Substitutions in a nanobody against Arp2/3 complex subunit 5

Our target is actin-related protein 2/3 complex subunit 5 from Cryptophyceae: MPSEDEQHRVAIQAREKQVLQLLSRPSAALKAALTDPPYSAKSPDVRKSSMKVVVKAIQGVQEKEIAGVIDELSGEEQDVLMKYLYRGLEEVEACNSLLKWHAILTEKAGVGCIMRVLADRNKL

Our starting binder is a nanobody: QVQLVESGGGLVQAGGSLRLSCAASGFTFSDGFGYWYRQAPGKEREWVAAILLSKKITEYADSVKGRFTISRDNAKNTVYLQMNSLKPEDTAVYYCYVLGYGIYWGQGTQVTVSA

Structure prediction before any mutation:
């Protein structure tokens, strides 16, 4: 049986291919990137790889489009996105883009999203 | 008891400057985010500027980039918004929002820019 980390690596690679094919449809790309977060991964490399897929989904989105992309996400998807933004701002050098998304998601999703993410034991 | 108090708003002519302050009491900034938002009458609240407190990384809405500067003074436990080259379109109530170990909002400060 492959380890949980190896299972996550395979899933993340498949997700990356799907996201890259969807970049002309930003909401679809982001929804795909947020699928099946690797909460059980033990290796930091697996979590970082998952984060890089999310960064690819958001990098080309213009500022004026960010709010609309967020509105197309479910509440659960918004919570997952917030987890990735908190994680990415701690570890990824693309902080300016992530900071913009964090600020806009905070306004649209409100304090409830933030409180759920901060309290949730499932971390990314 | 945690509070954020915004100050520094007022009436100013187009082209002028104001400096907004967001002073925290009841906790100390360490890590987290400082944000400024604004809301004009009849419009949705919009994000203006952000600072990642630990790294001093800043970002701005396109509409204010180059004119506004967000900063912090940890010794004074305060986040600032320097607003230069003000336009009538900048007229709004400005809100400070600080995320750290908790979630904190201010009550807002009015900025009015006359033509």
């Amino acid at each position: 049986m492959p380890s949980e980390d190896e299972q996550h690596r395979v899933a993340i690679q498949a997700r990356e291919k799907q996201v890259l094919q969807l970049l002309s449809r930003p909401s679809a790309a982001l929804k795909a990137a947020l699928t099946d977060p690797p909460y059980s991964a033990k290796s930091p490399d697996v979590r970082k790889s998952s984060m890089k897929v999310v960064v690819k989904a958001i990098q080309g989105v213009q500022e004026k489009e960010i709010a609309g992309v967020i509105d197309e996400l479910s509440g659960e998807e918004q919570d997952v996105l917030m987890k990735y933004l908190y994680r990415g701002l701690e570890e990824v050098e693309a902080c300016n883009s992530l900071l913009k998304w964090h600020a806009i998601l905070t306004e649209k999703a409100g304090v409830g999203c933030i409180m759920r993410v901060l309290a949730d034991r499932n971390k990314l | 008891q945690v509070q954020l108090v915004e100050s520094g708003g007022g009436l100013v002519q187009a082209g002028g400057s104001l400096r907004l302050s967001c002073a925290a009491s009841g906790f100390t900034f360490s890590d987290g985010f400082g944000y400024w938002y604004r809301q004009a009458p009849g419009k949705e609240r919009e994000w203006v500027a952000a600072i990642l407190l630990s790294k001093k990384i800043t970002e701005y809405a396109d509409s204010v980039k180059g004119r506004f500067t967000i900063s912090r003074d940890n010794a004074k436990n305060t986040v600032y918004l320097q607003m230069n080259s003000l336009k009538p379109e900048d007229t709004a109530v400005y809100y400070c929002y600080v995320l750290g170990y908790g979630i904190y909002w201010g009550q807002g400060t009015q900025v009015t820019v006359s033509a």

Numbering runs sequentially along each chain, without an antibody numbering scheme. Every structure here is computed, as is every verdict on whether binding rises, falls or holds; nothing is measured.

The site is mostly helical. In the starting model, the nanobody's CDR1 and CDR2 cover target Y86, L89, L99 and H102, its framework meets target K100, A103 and E107, and its CDR3 reaches target T106, V111, I114 and M115. We build each variant on the best design so far, which we call the reference.

Variant 1. Note on F33L, Y35T, I51L and E59D together: predicted binding drops sharply. In the reference, binder F33 rests against target Y86, L89, L99 and H102, binder Y35 hydrogen-bonds to target H102, and binder E59 forms a salt bridge with target K100. Binder I51 only grazes the target. Shortening several contacting side chains may cost too much, but the variant has no reliable pose, and we cannot blame any one substitution.

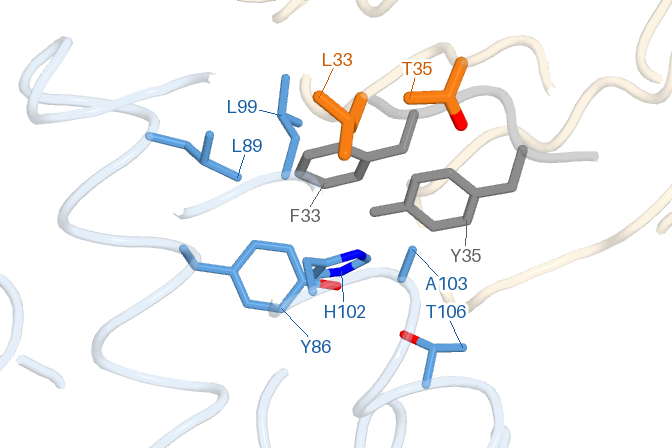
F33L and Y35T near target Y86, L89, L99 and H102, with old side chains gray, new ones orange and target residues blue. Each close-up shows one of several predicted models, with close polar atoms joined by dashes; some don't hold up in repeat predictions, and the text doesn't count them.

Variant 2. Assuming the binder acquires G34Y, we expect a much less stable complex. This CDR1 glycine makes no lasting target contact, and the tyrosine version finds no dependable placement. The contacts offer no explanation, though a large ring could disturb its neighbors in this sequence.

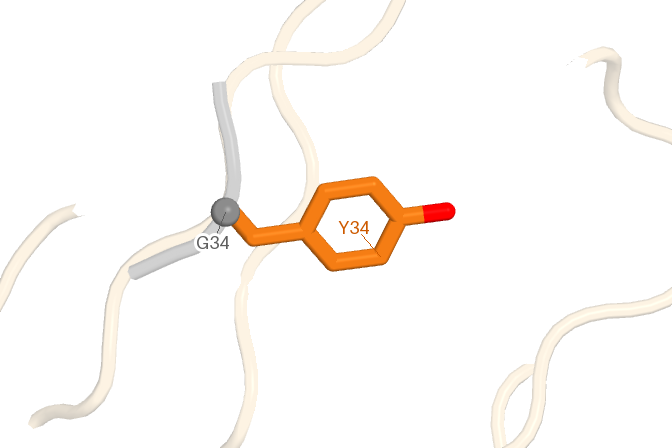
G34Y laid onto the reference pose, with no target residue close enough to draw.

Variant 3. Introducing L52S greatly decreases predicted affinity. Binder L52, in CDR2, nestles against target L89 and L99. Serine is small and polar, so it probably leaves those leucines poorly covered, and the model no longer settles on a pose.

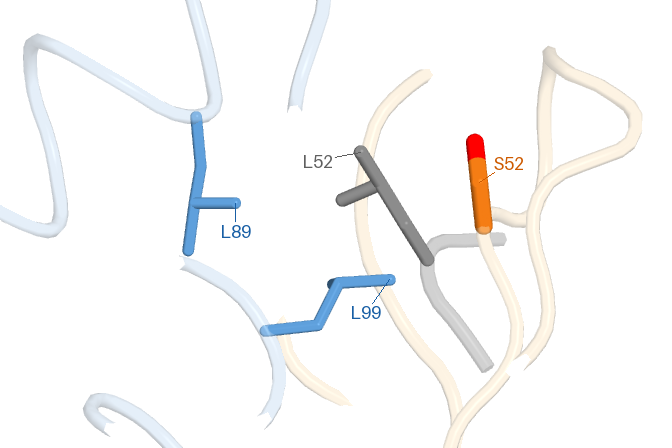
L52S beside target L89 and L99.

Variant 4. Note on A50I: computed binding falls steeply. Binder A50, also in CDR2, touches target L99 with just a methyl group. A branched isoleucine may not fit that space, although we have no trustworthy pose in which to check.

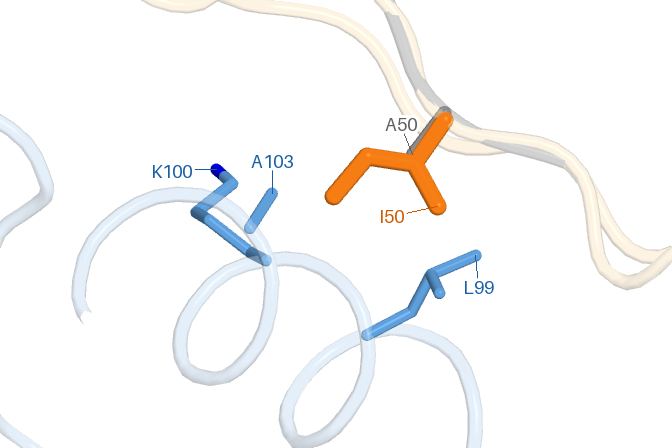
A50I laid onto the reference pose, near target L99, K100 and A103.

Variant 5. With Y35N, L52I, I57P and I103T, the modelled complex is far less stable, and its arrangement is uncertain. The substitutions remove the binder ring at target H102, reshape the contact with target L89 and L99, and put proline where binder I57 meets target C95 and N96. They also bring a hydroxyl to the hydrophobic target V111, I114 and M115. Any of these could contribute.

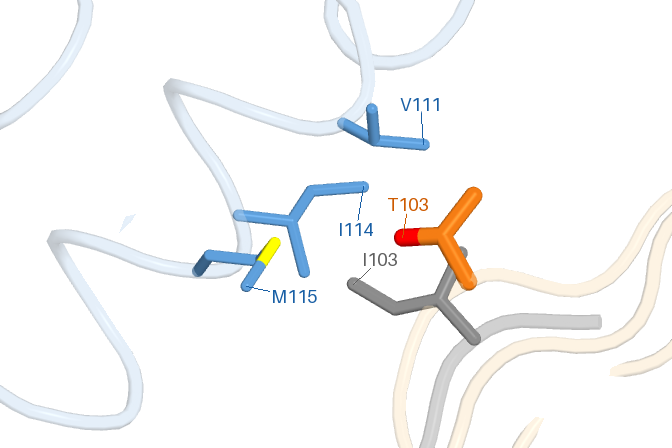
I103T laid onto the reference pose, near target V111, I114 and M115.

Variant 6. Introducing Y35L alone lowers predicted affinity severely, leaving no convincing pose. Binder Y35, in CDR1, lies against target H102 and A103 and hydrogen-bonds to the histidine. Leucine offers neither a flat ring nor a hydroxyl, which suggests that hydrophobicity is not enough here.

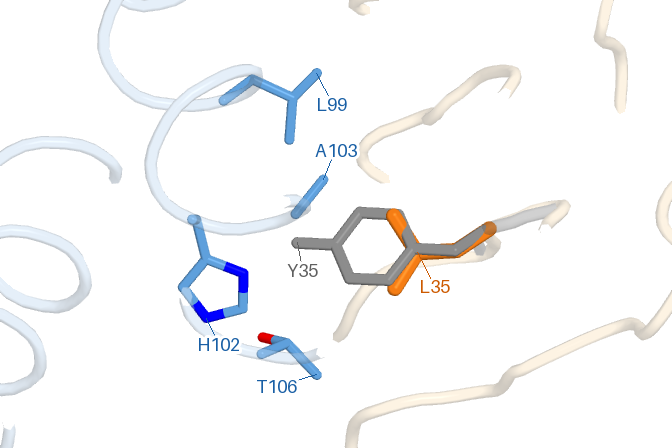
Y35L laid onto the reference pose, near target L99, H102, A103 and T106.

Variant 7. Note on A50S: predicted binding goes down a long way. Serine adds only a hydroxyl to the methyl facing target L99, yet the binder loses its defined placement. Since isoleucine also fares badly, we infer that this spot prefers something both small and nonpolar.

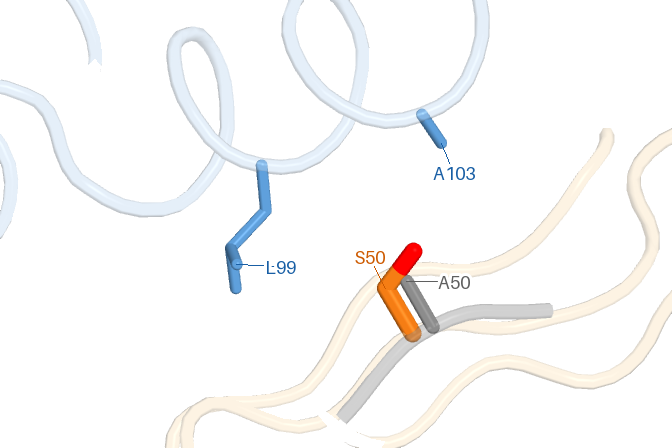
A50S beside target L99 and A103.

Variant 8. Assuming the binder acquires F29S, F33L, K55G and I103P, the complex should be much less stable, by computation. In the reference, binder F29 has no steady target contact, F33 and I103 cover hydrophobic patches, and K55 brushes target L89, E90 and C95. Glycine and proline could alter the shapes of CDR2 and CDR3, but with no credible pose, the cause stays open.

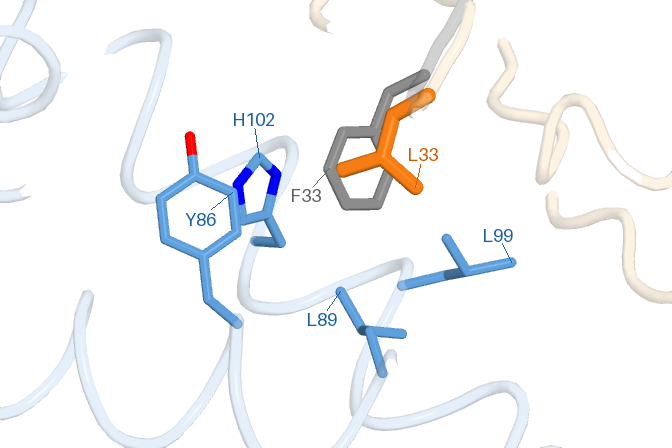
F33L beside target Y86, L89, L99 and H102.

Variant 9. Introducing F33Y decreases predicted affinity. The binder's new ring meets the same target residues as the old one: Y86, L89, L99 and H102. The contacts therefore don't explain the loss, though the added hydroxyl may be awkward to bury.

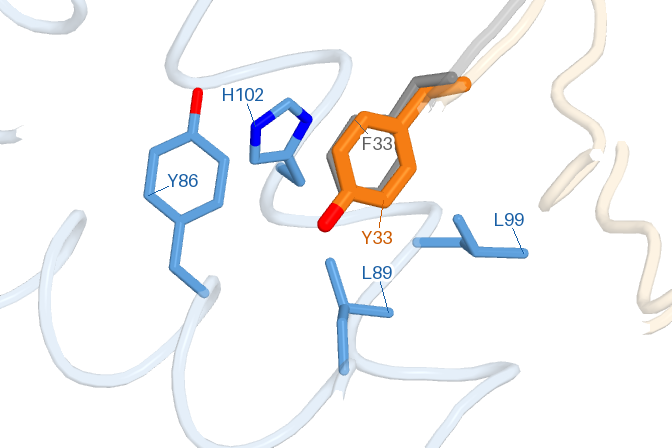
F33Y among target Y86, L89, L99 and H102.

Variant 10. Note on L52W: modelled binding weakens greatly, and no firm pose emerges. Tryptophan is hydrophobic, but it may be too bulky for the place binder L52 occupies against target L89 and L99. Taken with the serine result, this points to a medium-sized nonpolar side chain.

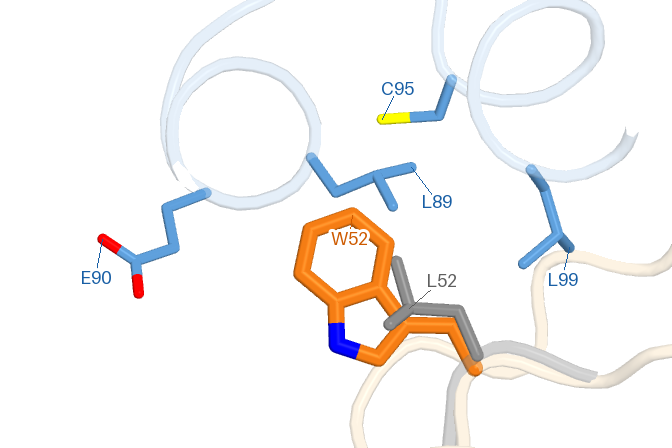
L52W laid onto the reference pose, near target L89, E90, C95 and L99.

Variant 11. Given Y35R, L52E, K55L and E59V, we predict a far less stable complex. Charges replace the binder residues that cover target H102, L89 and L99, valine cannot keep the salt bridge to target K100, and binder position 55 loses its amine. Burying charge is a plausible cost, but there is no reliable pose to confirm it. Our reference is still the starting design.

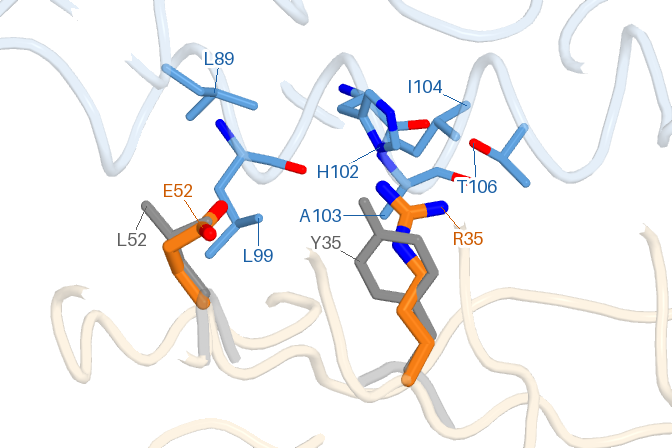
Y35R and L52E laid onto the reference pose, near target L89, L99, H102 and A103.

Variant 12. Introducing F29S, F33L, L99D and I103V increases predicted affinity, and all four carry forward into a new reference. Binder S29 stays clear of the target, while L33 and V103 touch it more lightly than their predecessors. Binder position 99, in CDR3, trades packing on target I114 for a slight contact with target Y86. Binder Y35 gains target L99, and binder D62 loses its salt bridge to target K100. These mostly thinner contacts don't explain the gain, and no single substitution can claim it. F29S and F33L also appear in variant 8, so the accompanying changes matter.

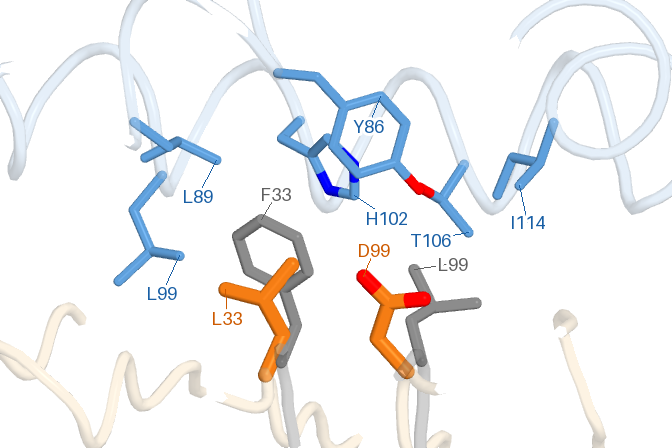
F33L and L99D near target Y86, L89, L99, H102, T106 and I114.

Variant 13. Note on L33M, A50L, I57V and Y101I: computed binding plunges, with no settled pose. In the reference, binder L33 skims the target, I57 meets target C95 and N96, and Y101 makes no steady contact. A50L again puts bulk against target L99, which fits our suspicion of crowding without isolating it.

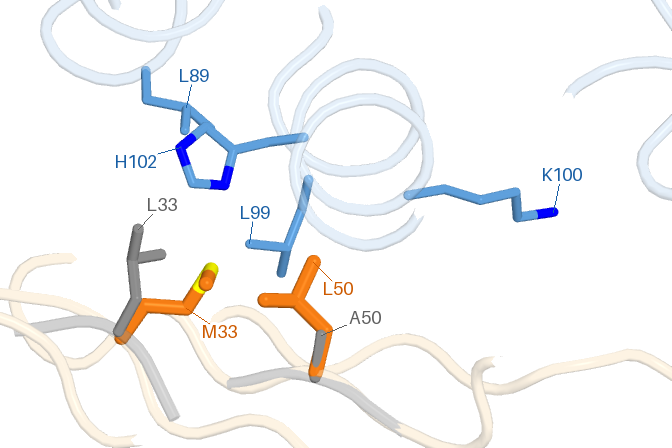
L33M and A50L laid onto the reference pose, near target L89, L99, K100 and H102.

Variant 14. Assuming the binder acquires A50S, I51V, L52I and Y101V, the predicted complex is less stable. Binder S50 and I52 still lean on target L99, V51 grazes it, and V101 stays out of contact. Binder K55 gains a hydrogen bond to the backbone of target E90, but binder T58 loses its backbone bond to target N96. A slight shift of CDR2 may be responsible. Here, unlike in variant 7, serine at position 50 is compatible with a pose.

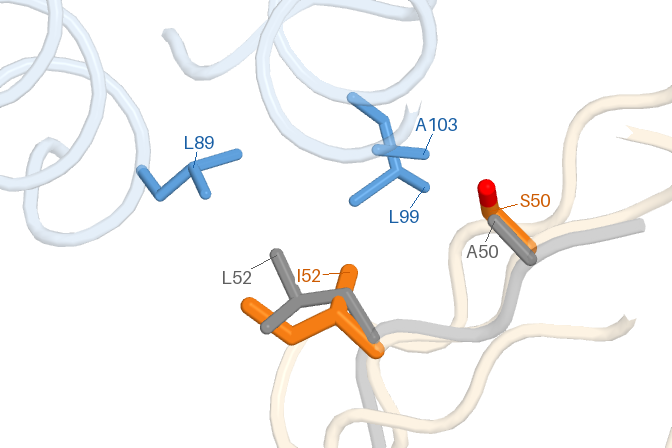
L52I and A50S near target L89, L99 and A103.

Variant 15. Introducing Y97W raises predicted affinity, so we keep it in the reference. This CDR3 position packs against target T106 both before and after. No new partner accounts for the gain, but the broader indole ring may cover that part of the helix more fully.

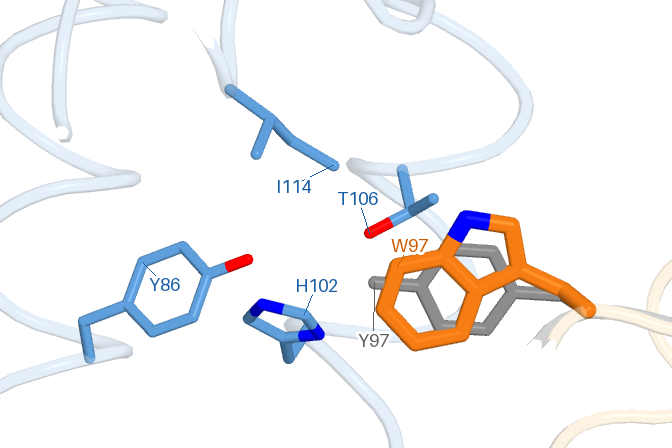
Y97W near target Y86, H102, T106 and I114.

Variant 16. Note on G34Y, now on the updated reference: predicted binding goes up, and this substitution stays too. The tyrosine itself has no steady target contact. However, binder K55 gains hydrogen bonds to the backbone of target L89 and V92, and binder D62 regains its salt bridge with target K100. Meanwhile, binder Y35, W47 and I57 lose packing on target L99, I104 and C95, respectively. The effect is presumably indirect. The same substitution is very costly in variant 2, so its value depends on the surrounding sequence.

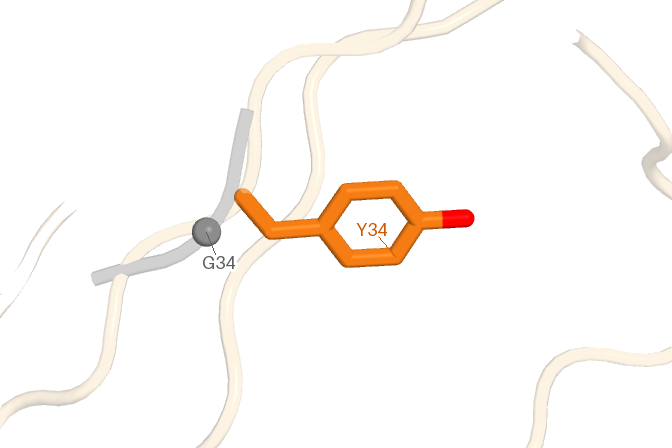
G34Y, with no target residue near enough to be shown.

Variant 17. With K56R, we expect the complex to be about as stable as before, and the reference keeps lysine. Neither side chain at this CDR2 position holds a target contact, and both are positive, which probably explains the indifference.

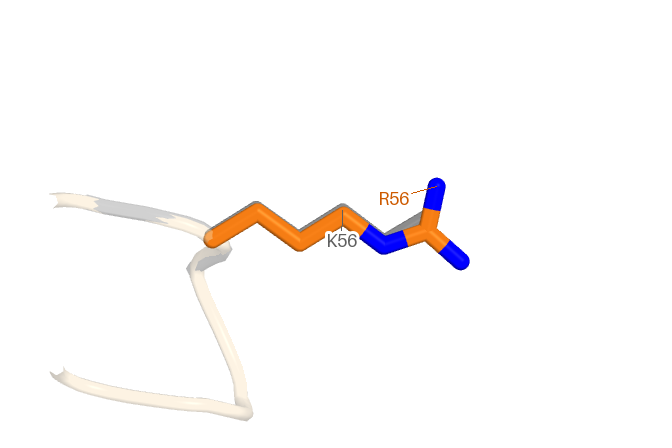
K56R, with no target residue close enough to draw.

Variant 18. Introducing K55G, W97Y, D99L and V103P sharply decreases predicted affinity. In the current reference, binder K55 hydrogen-bonds to the backbone of target L89, E90 and V92, and binder D99 to target Y86. Binder W97 packs against target H102 and T106, and binder V103 against target I114. Glycine and leucine cannot make those side-chain bonds, tyrosine reverses an earlier gain, and proline may distort CDR3. With no dependable pose, we cannot apportion the loss.

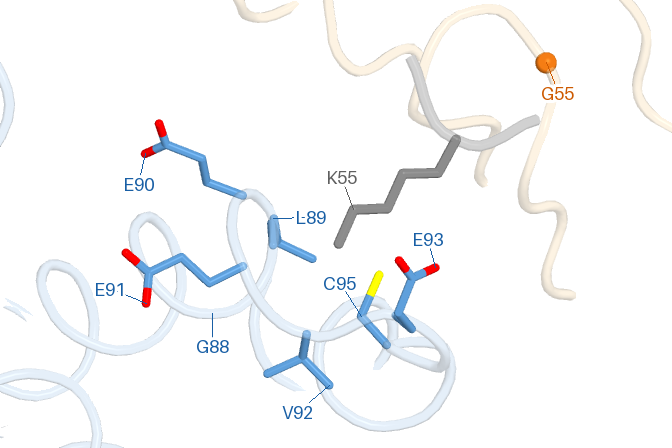
K55G laid onto the reference pose, near target L89, E90, V92 and their neighbors.

The best design overall is variant 16, carrying F29S, F33L, G34Y, Y97W, L99D and I103V. It has a confidently modelled interface and is predicted to bind far better than the start.

Its sequence is: QVQLVESGGGLVQAGGSLRLSCAASGFTSSDGLYYWYRQAPGKEREWVAAILLSKKITEYADSVKGRFTISRDNAKNTVYLQMNSLKPEDTAVYYCWVDGYGVYWGQGTQVTVSA

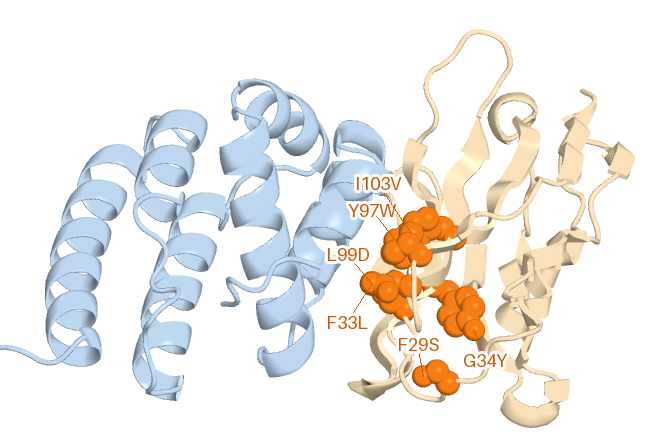
The final complex, with the target pale blue, the binder pale orange and side chains that differ from the start as orange spheres.

So what does this target want? The predictions favor aromatic binder residues along the helix bearing target H102, A103 and T106: tyrosine at 35, with its hydrogen bond, and tryptophan at 97. Framework Y37 and W47 also contact this helix, though neither is varied here. Near target L99, the models prefer a small nonpolar alanine at binder position 50 and a medium-sized leucine at 52.

Around that core, the favored design has binder K55 donating hydrogen bonds to the target backbone, D99 bonding to target Y86, T58 to target N96, and D62 pairing with target K100, while V103 covers target I114. These roles come from the model and are not tested singly.

The predictions argue against losing tyrosine at binder position 35, adding bulk or polarity at 50, using serine or tryptophan at 52, or putting tyrosine at 33. They favor Y34 only in the later background, so a substitution is best judged in the sequence that will carry it.